# Minibinder mutations against endoribonuclease YbeY

The target is endoribonuclease YbeY from the PVC group.

Target sequence: MKITFHHRQKDLKIASVRLRRYLLAFLLQKQVCCNEVIVHFVSKKKIGQLHKELFNDPTPTDCISIPLDSPQDTSPFSVLGEIFVCPKVACEYAAAHDGDPHRETLLYVIHGLLHLLGFDDIAAKDRKRMRSEEKKALALISHLQSDSS

Starting binder: RLYRDMVELLSELDESKRDEAVEIIANMLYIEEGAEKFDQFIEQNASPSMVEKAIRIVEELAKISPFPESFEEAAERLREIYEELKELQ

The two are predicted to dock like this:
């Protein structure tokens, strides 16, 4: 599987080598067959523009997901989807909660990937399932982090 | 210098990826997004040795590129990748 990053912001340096390892492990665990997924790191201004254009909602958001091909599509040209993530929002959240903006950005990417896999967070039961899947993904990644040393 | 770095970079790749790499390198000066495509390709195949060569290739091609800003951005991203790889060693 190919993971394509588009770097369109300067608010946070993305540790893309580590991020690629984490996302490949996550997608393998989810048995995703698609050939490619595309992840855009964008400014707060850009993600607000996209949010307005796609959903008629001008408020900034942490991520936007655009599903394309089925996760089970085995075509060599298949694309799971596109995810737009705003590291500036992650930085603001982390500053307000004494957290790590890199961990928060990772969470936004995982959240976006789960949307491409068909998870939703509108209804309360769906939000609980989404949070459970996020926790499982972060636990997998935490295990990978401890194994590298 | 430049030629040697390109040959050595290609020799480090799996055979299945060499044709893609050759096409990307050959088009870097002729396509506005050429430096970004090279950067993305290197990012997917990153090793300290490959990234070091990639930085030198980008820096040399930037001198004659009609798109110097995009080459400067690519070099910056490759340096960030190199720093990350050094931390992981």

All structures and binding outcomes here are computed predictions, with none measured experimentally.

## Q to E at position 44

Mutating Q to E at position 44 leaves predicted binding about the same. Both residues, in binder helix 3, rest against target K2 and R20. Glutamate adds a salt bridge to R20 without evident benefit, so the starting design remains the incumbent.

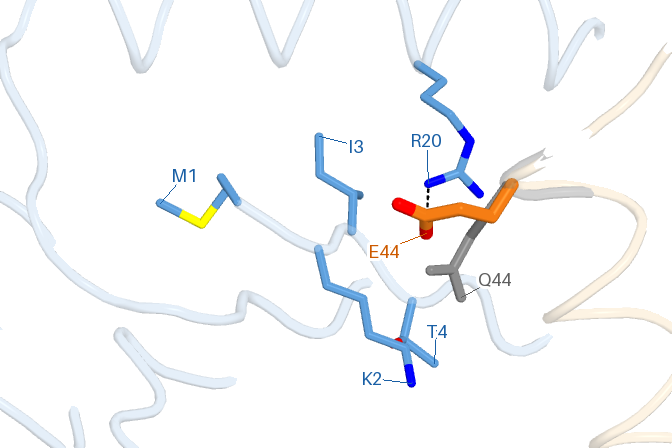
Q to E at position 44, old side chain gray and new orange, with target M1, K2, I3, T4 and R20 blue. Dashes in these pictures mark polar contacts in a single prediction; a bond that most other predictions lack is treated as absent in the text.

## R to N at position 1, L to M at position 88

Together, R to N at position 1 and L to M at position 88 are predicted to strengthen binding. Position 1 has no lasting target contact in either form, while M88 in helix 5 lies against target V17 and R18, as leucine does. These contacts do not explain the gain or show which mutation supplies it. Both carry forward.

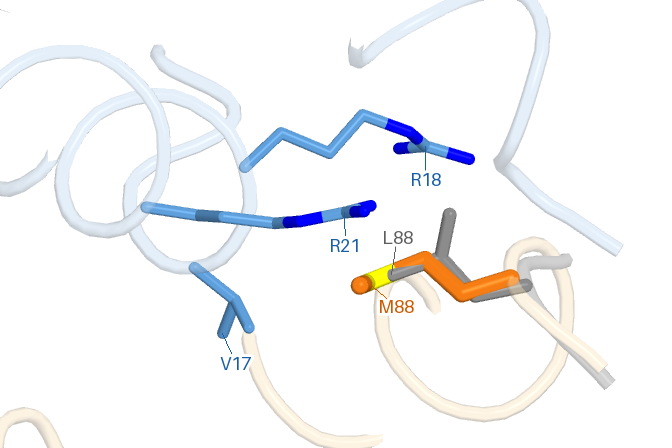
L to M at position 88, with target V17, R18 and R21.

## A to L at position 46, I to A at position 81

Combining A to L at position 46 with I to A at position 81 makes little difference to predicted binding. The binder's loop residue L46 meets target V17 more fully, while A81 in helix 5 grazes V17 and no longer reaches S16. Helix 3 trades hydrogen bonds to target H7 and S16 for others to I3 and R20. Neither mutation is kept.

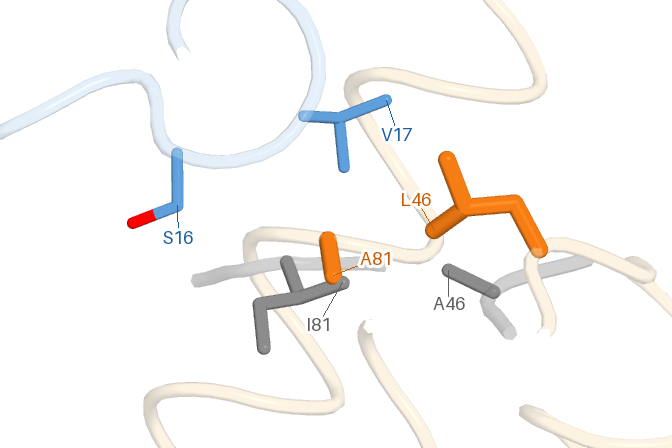
A to L at position 46 and I to A at position 81, with target S16 and V17.

## E to R at position 20, E to S at position 84

The candidate with E to R at position 20 and E to S at position 84 is predicted to weaken binding greatly. In the incumbent, E20 pairs with target K2, and E84 holds the backbone of target S16, V17 and R18. The candidate cannot be placed reliably on the target, and the blame cannot be divided between its mutations. The incumbent stands.

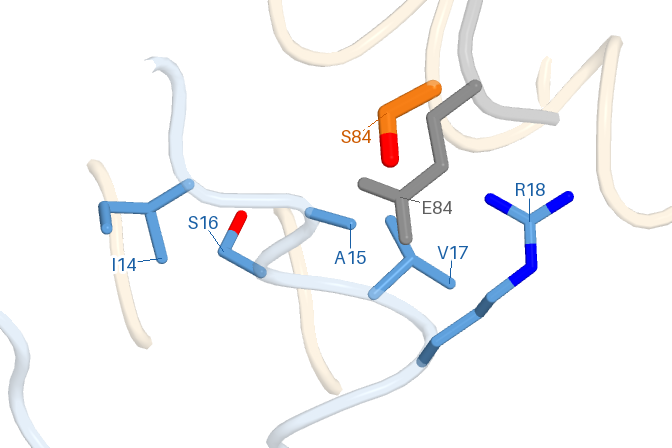
E to S at position 84, overlaid on the incumbent's pose, with target I14 through R18.

## R to Q at position 77

Predicted binding holds steady with R to Q at position 77. Glutamine in helix 5 keeps arginine's packing and hydrogen bond with target H7 but gives up bonds to S16 and the I14 backbone, suggesting those are dispensable. The incumbent retains arginine.

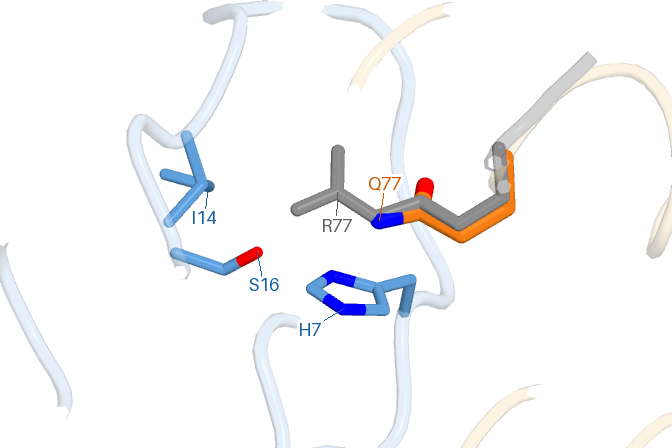
R to Q at position 77, with target H7, I14 and S16.

## E to D at positions 76 and 80

Shortening E to D at positions 76 and 80 has no clear effect on predicted binding. Binder position 76 loses its salt bridge with target K10, while position 80 gains one with target K13. The changes may cancel, or both bridges may matter little. Neither mutation carries forward.

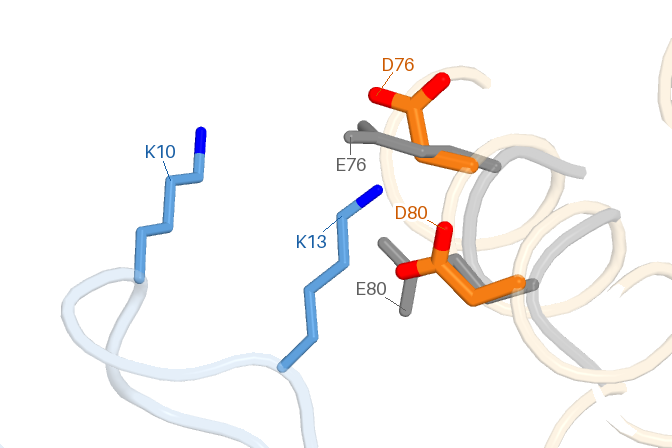
E to D at positions 76 and 80, with target K10 and K13.

## Q to N at position 40

Changing Q to N at position 40 is predicted to strengthen binding. The shorter amide in helix 3 keeps its hydrogen bond to the target's F5 backbone, exchanges one to H6 for one to R20, and settles against T4.

Nearby, binder E36 gains contact with target H6 and the H7 backbone, and binder E43 swaps a hydrogen bond to target H7 for one to the V17 backbone. The shorter side chain may let the helix sit more snugly along the target strand. This candidate becomes the incumbent.

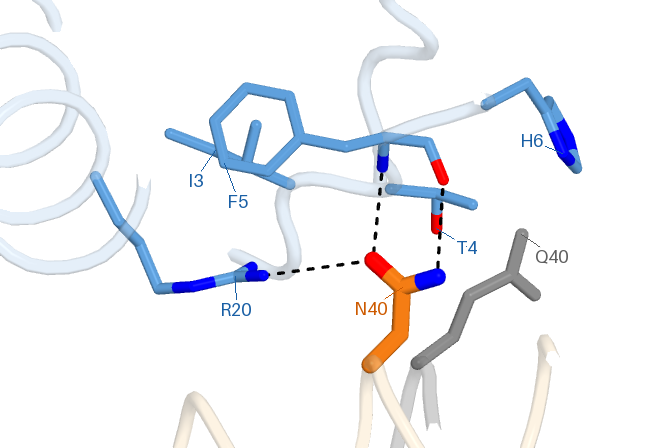
Q to N at position 40, with target I3 through H6 and R20.

## M to V at position 88

Mutating M to V at position 88 is predicted to weaken binding. Methionine lies against target V17 and R18, whereas the short, branched valine makes no lasting contact, probably for lack of reach. Methionine stays.

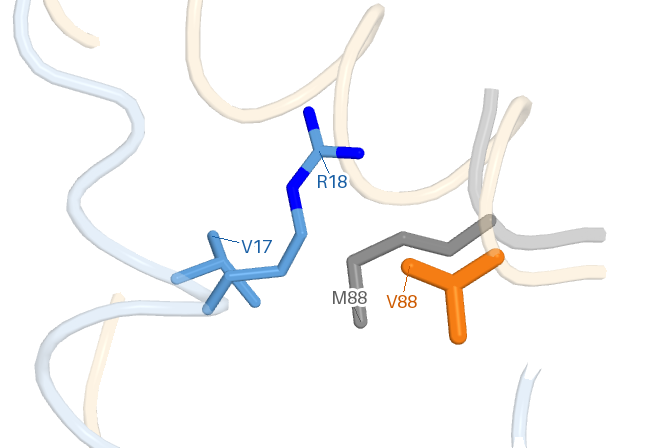
M to V at position 88, with target V17 and R18.

## E to S at position 84

On its own, E to S at position 84 sharply weakens predicted binding. Glutamate hydrogen-bonds to the backbone of target S16, V17 and R18 and forms a salt bridge with R18. Serine keeps only a contact with V17, which binder L85 no longer touches.

These target residues begin a helix, where free backbone NH groups and a partial positive charge suit a carboxylate. Glutamate probably caps that helix, a job for which serine is too short and lacks the charge. E84 stays.

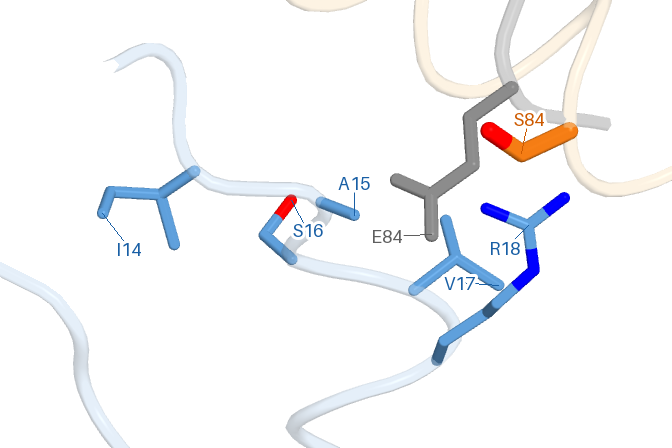
E to S at position 84, with target I14 through R18.

## E to R at position 43, Q to S at position 44

Pairing E to R at position 43 with Q to S at position 44 is predicted to weaken binding severely. The incumbent's E43 bonds to target S16 and the V17 backbone and pairs with R20, while its Q44 rests on target K2 and R20. No dependable placement emerges for the candidate, which is dropped. Repulsion between the new arginine and target R20 is plausible, but neither mutation is isolated.

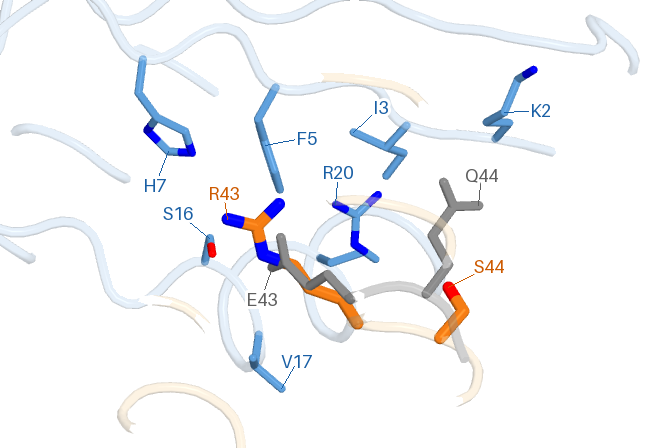
E to R at position 43 and Q to S at position 44, overlaid on the incumbent's pose, with target residues including K2, S16, V17 and R20.

## M to Y at position 88

With M to Y at position 88, binding is predicted to weaken. Tyrosine touches and hydrogen-bonds to target R18 but loses V17. The polar bond apparently cannot replace that hydrophobic contact, and the incumbent is unchanged.

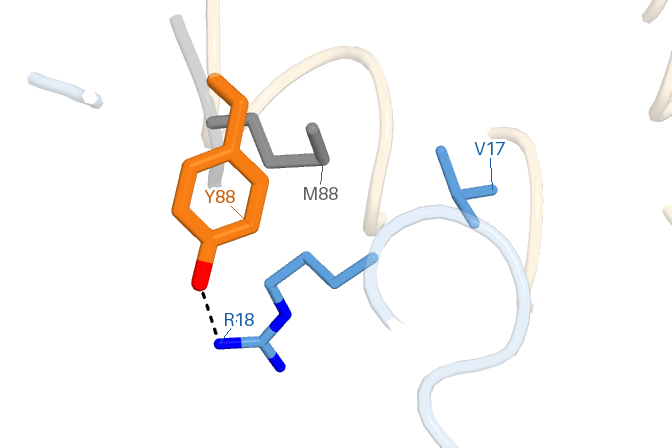
M to Y at position 88, with target V17 and R18.

## R to S at position 77

Changing R to S at position 77 is predicted to weaken binding greatly. Serine loses arginine's contacts with target H7, I14 and S16, and binder E36 and N40 lose some of their hold on the target strand. Given the earlier tolerance for glutamine, the likely requirement is enough length to reach target H7. Arginine stays.

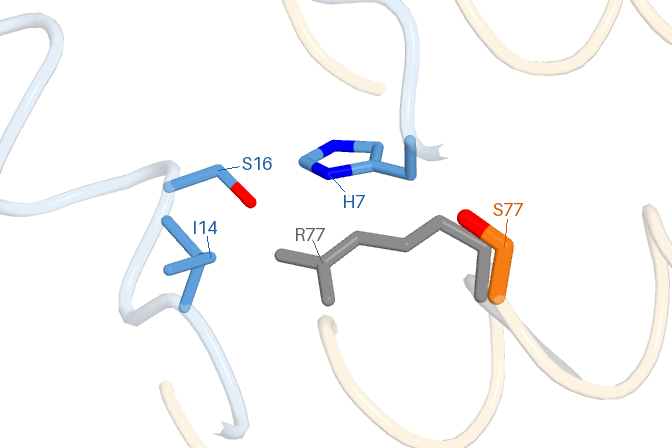
R to S at position 77, with target H7, I14 and S16.

## I to A at position 81

On its own, I to A at position 81 is predicted to strengthen binding. Alanine only grazes target V17, which isoleucine presses against, and binder E43 loses some contact with target S16 and V17. The contacts offer no clear explanation, though relief of crowding is possible. The earlier neutral candidate with A81 also had L46 and Q40, so context may matter. A81 joins the incumbent.

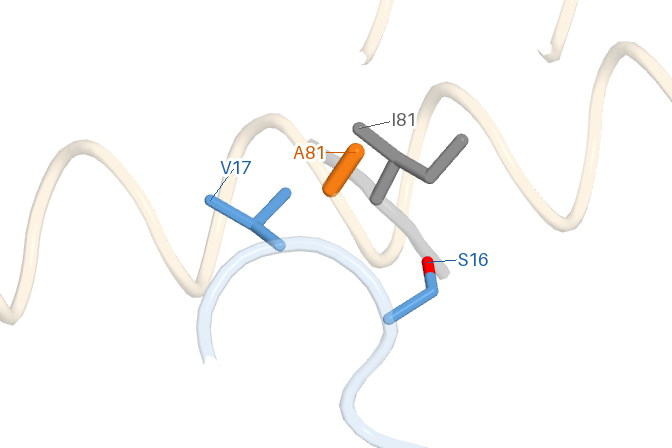
I to A at position 81, with target S16 and V17.

## M to T at position 88

Predicted binding weakens with M to T at position 88. Like valine, threonine is short and branched, and it loses contact with target V17 and R18. A new salt bridge between binder E33 and target R8 apparently does not compensate. Methionine is retained.

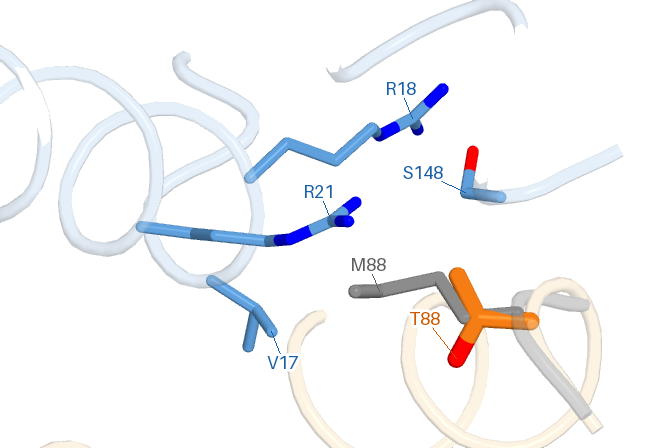
M to T at position 88, with target V17, R18, R21 and S148.

## A to Y at position 81

Mutating A to Y at position 81 is predicted to weaken binding sharply. Tyrosine meets target V17 more fully and binder E43 gains contacts, while binder N40 loses target T4. The contacts alone do not account for so large a drop, but the bulky ring may disturb how the binder sits. Alanine stays.

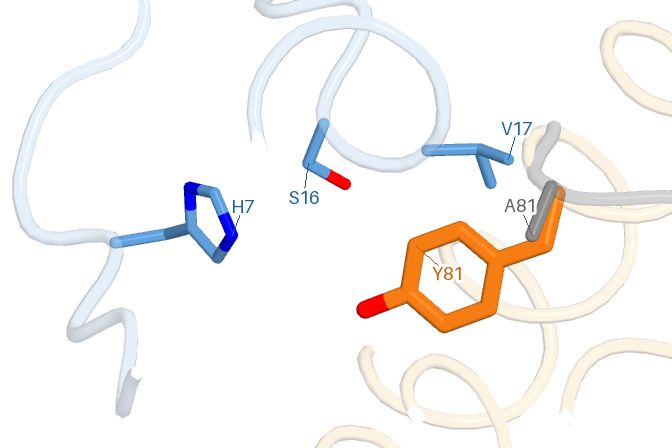
A to Y at position 81, with target H7, S16 and V17.

## E to Q at position 87

The mutation E to Q at position 87 leaves predicted binding essentially unchanged. A hydrogen bond replaces the salt bridge from helix 5 to target R18, suggesting that a neutral polar partner suffices here. The incumbent keeps glutamate.

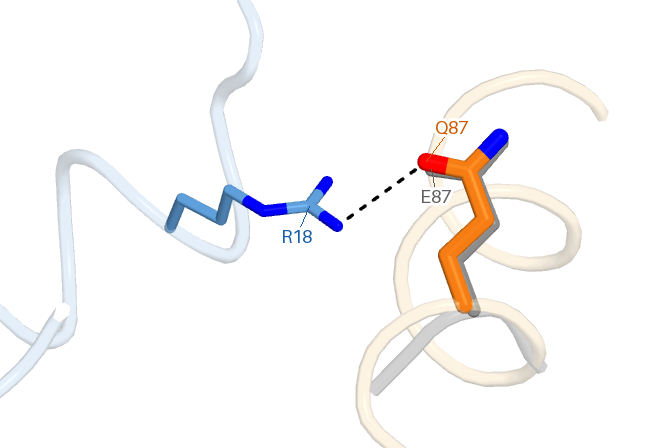
E to Q at position 87, with target R18.

## D to E at position 19, R to Q at position 77

Together, D to E at position 19 and R to Q at position 77 scarcely alter predicted binding. Position 19, in binder helix 2, has no stable target contact either way. Q77 stays against target H7 and adds a hydrogen bond to it. Neither mutation is adopted.

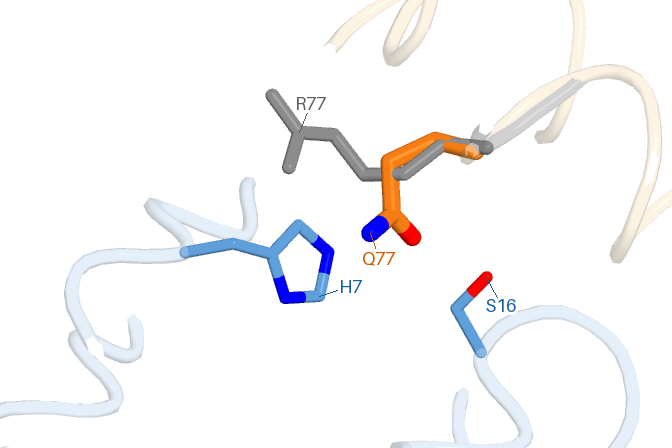
R to Q at position 77, with target H7 and S16.

## R to Q at position 77

Applied alone to this incumbent, R to Q at position 77 again leaves predicted binding about level. Both side chains lie against target H7, consistent with reach mattering more than charge. The incumbent stands.

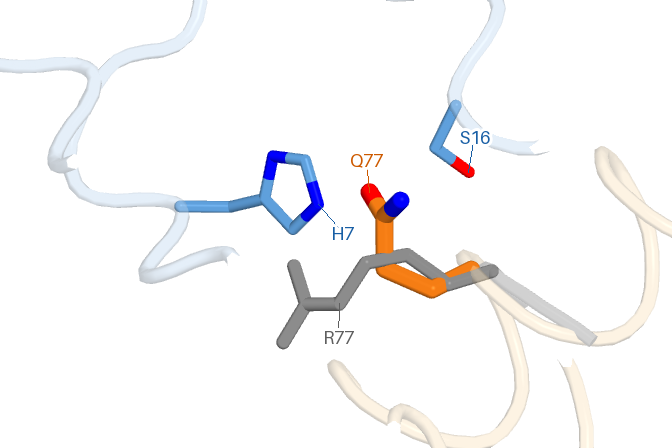
R to Q at position 77, with target H7 and S16.

## The final design and what the predictions favor

The best design carries R to N at position 1, Q to N at position 40, I to A at position 81 and L to M at position 88. It is predicted to bind far more strongly than the starting binder, with a confidently modelled interface.

Final binder: NLYRDMVELLSELDESKRDEAVEIIANMLYIEEGAEKFDNFIEQNASPSMVEKAIRIVEELAKISPFPESFEEAAERLREAYEELKEMQ

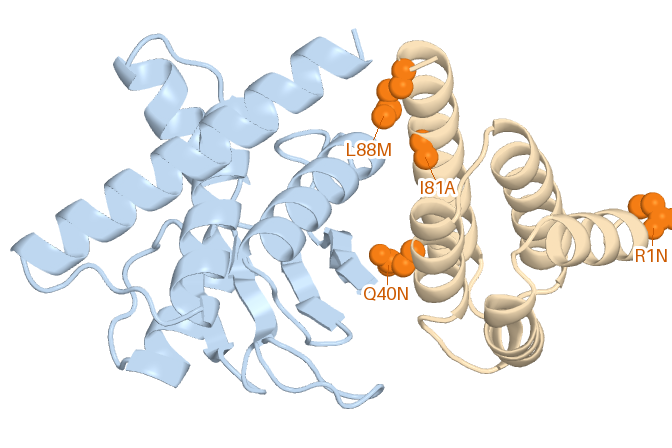
The final complex, target pale blue and binder pale orange, with side chains that differ from the start as orange spheres.

The predictions favor a binder that engages both the target strand from K2 to R8 and the helix beginning at S16. At that helix, the clearest need is binder E84, whose carboxylate meets the exposed backbone and target R18. Around target V17, the favored combination is a small alanine at binder position 81 and a long, flexible methionine at 88.

Along the strand, the predictions prefer the short amide of binder N40 and a side chain at 77 long enough to reach target H7, either arginine or glutamine. Binder E43 and Q44, facing target R20, are best preserved, although glutamate is tolerated at 44.

The substitutions to avoid are serine at 77 or 84, tyrosine at 81, valine, threonine or tyrosine at 88, and arginine at 43 combined with serine at 44. Adjusting salt bridges at binder positions 44, 76, 80 and 87 offers little predicted benefit.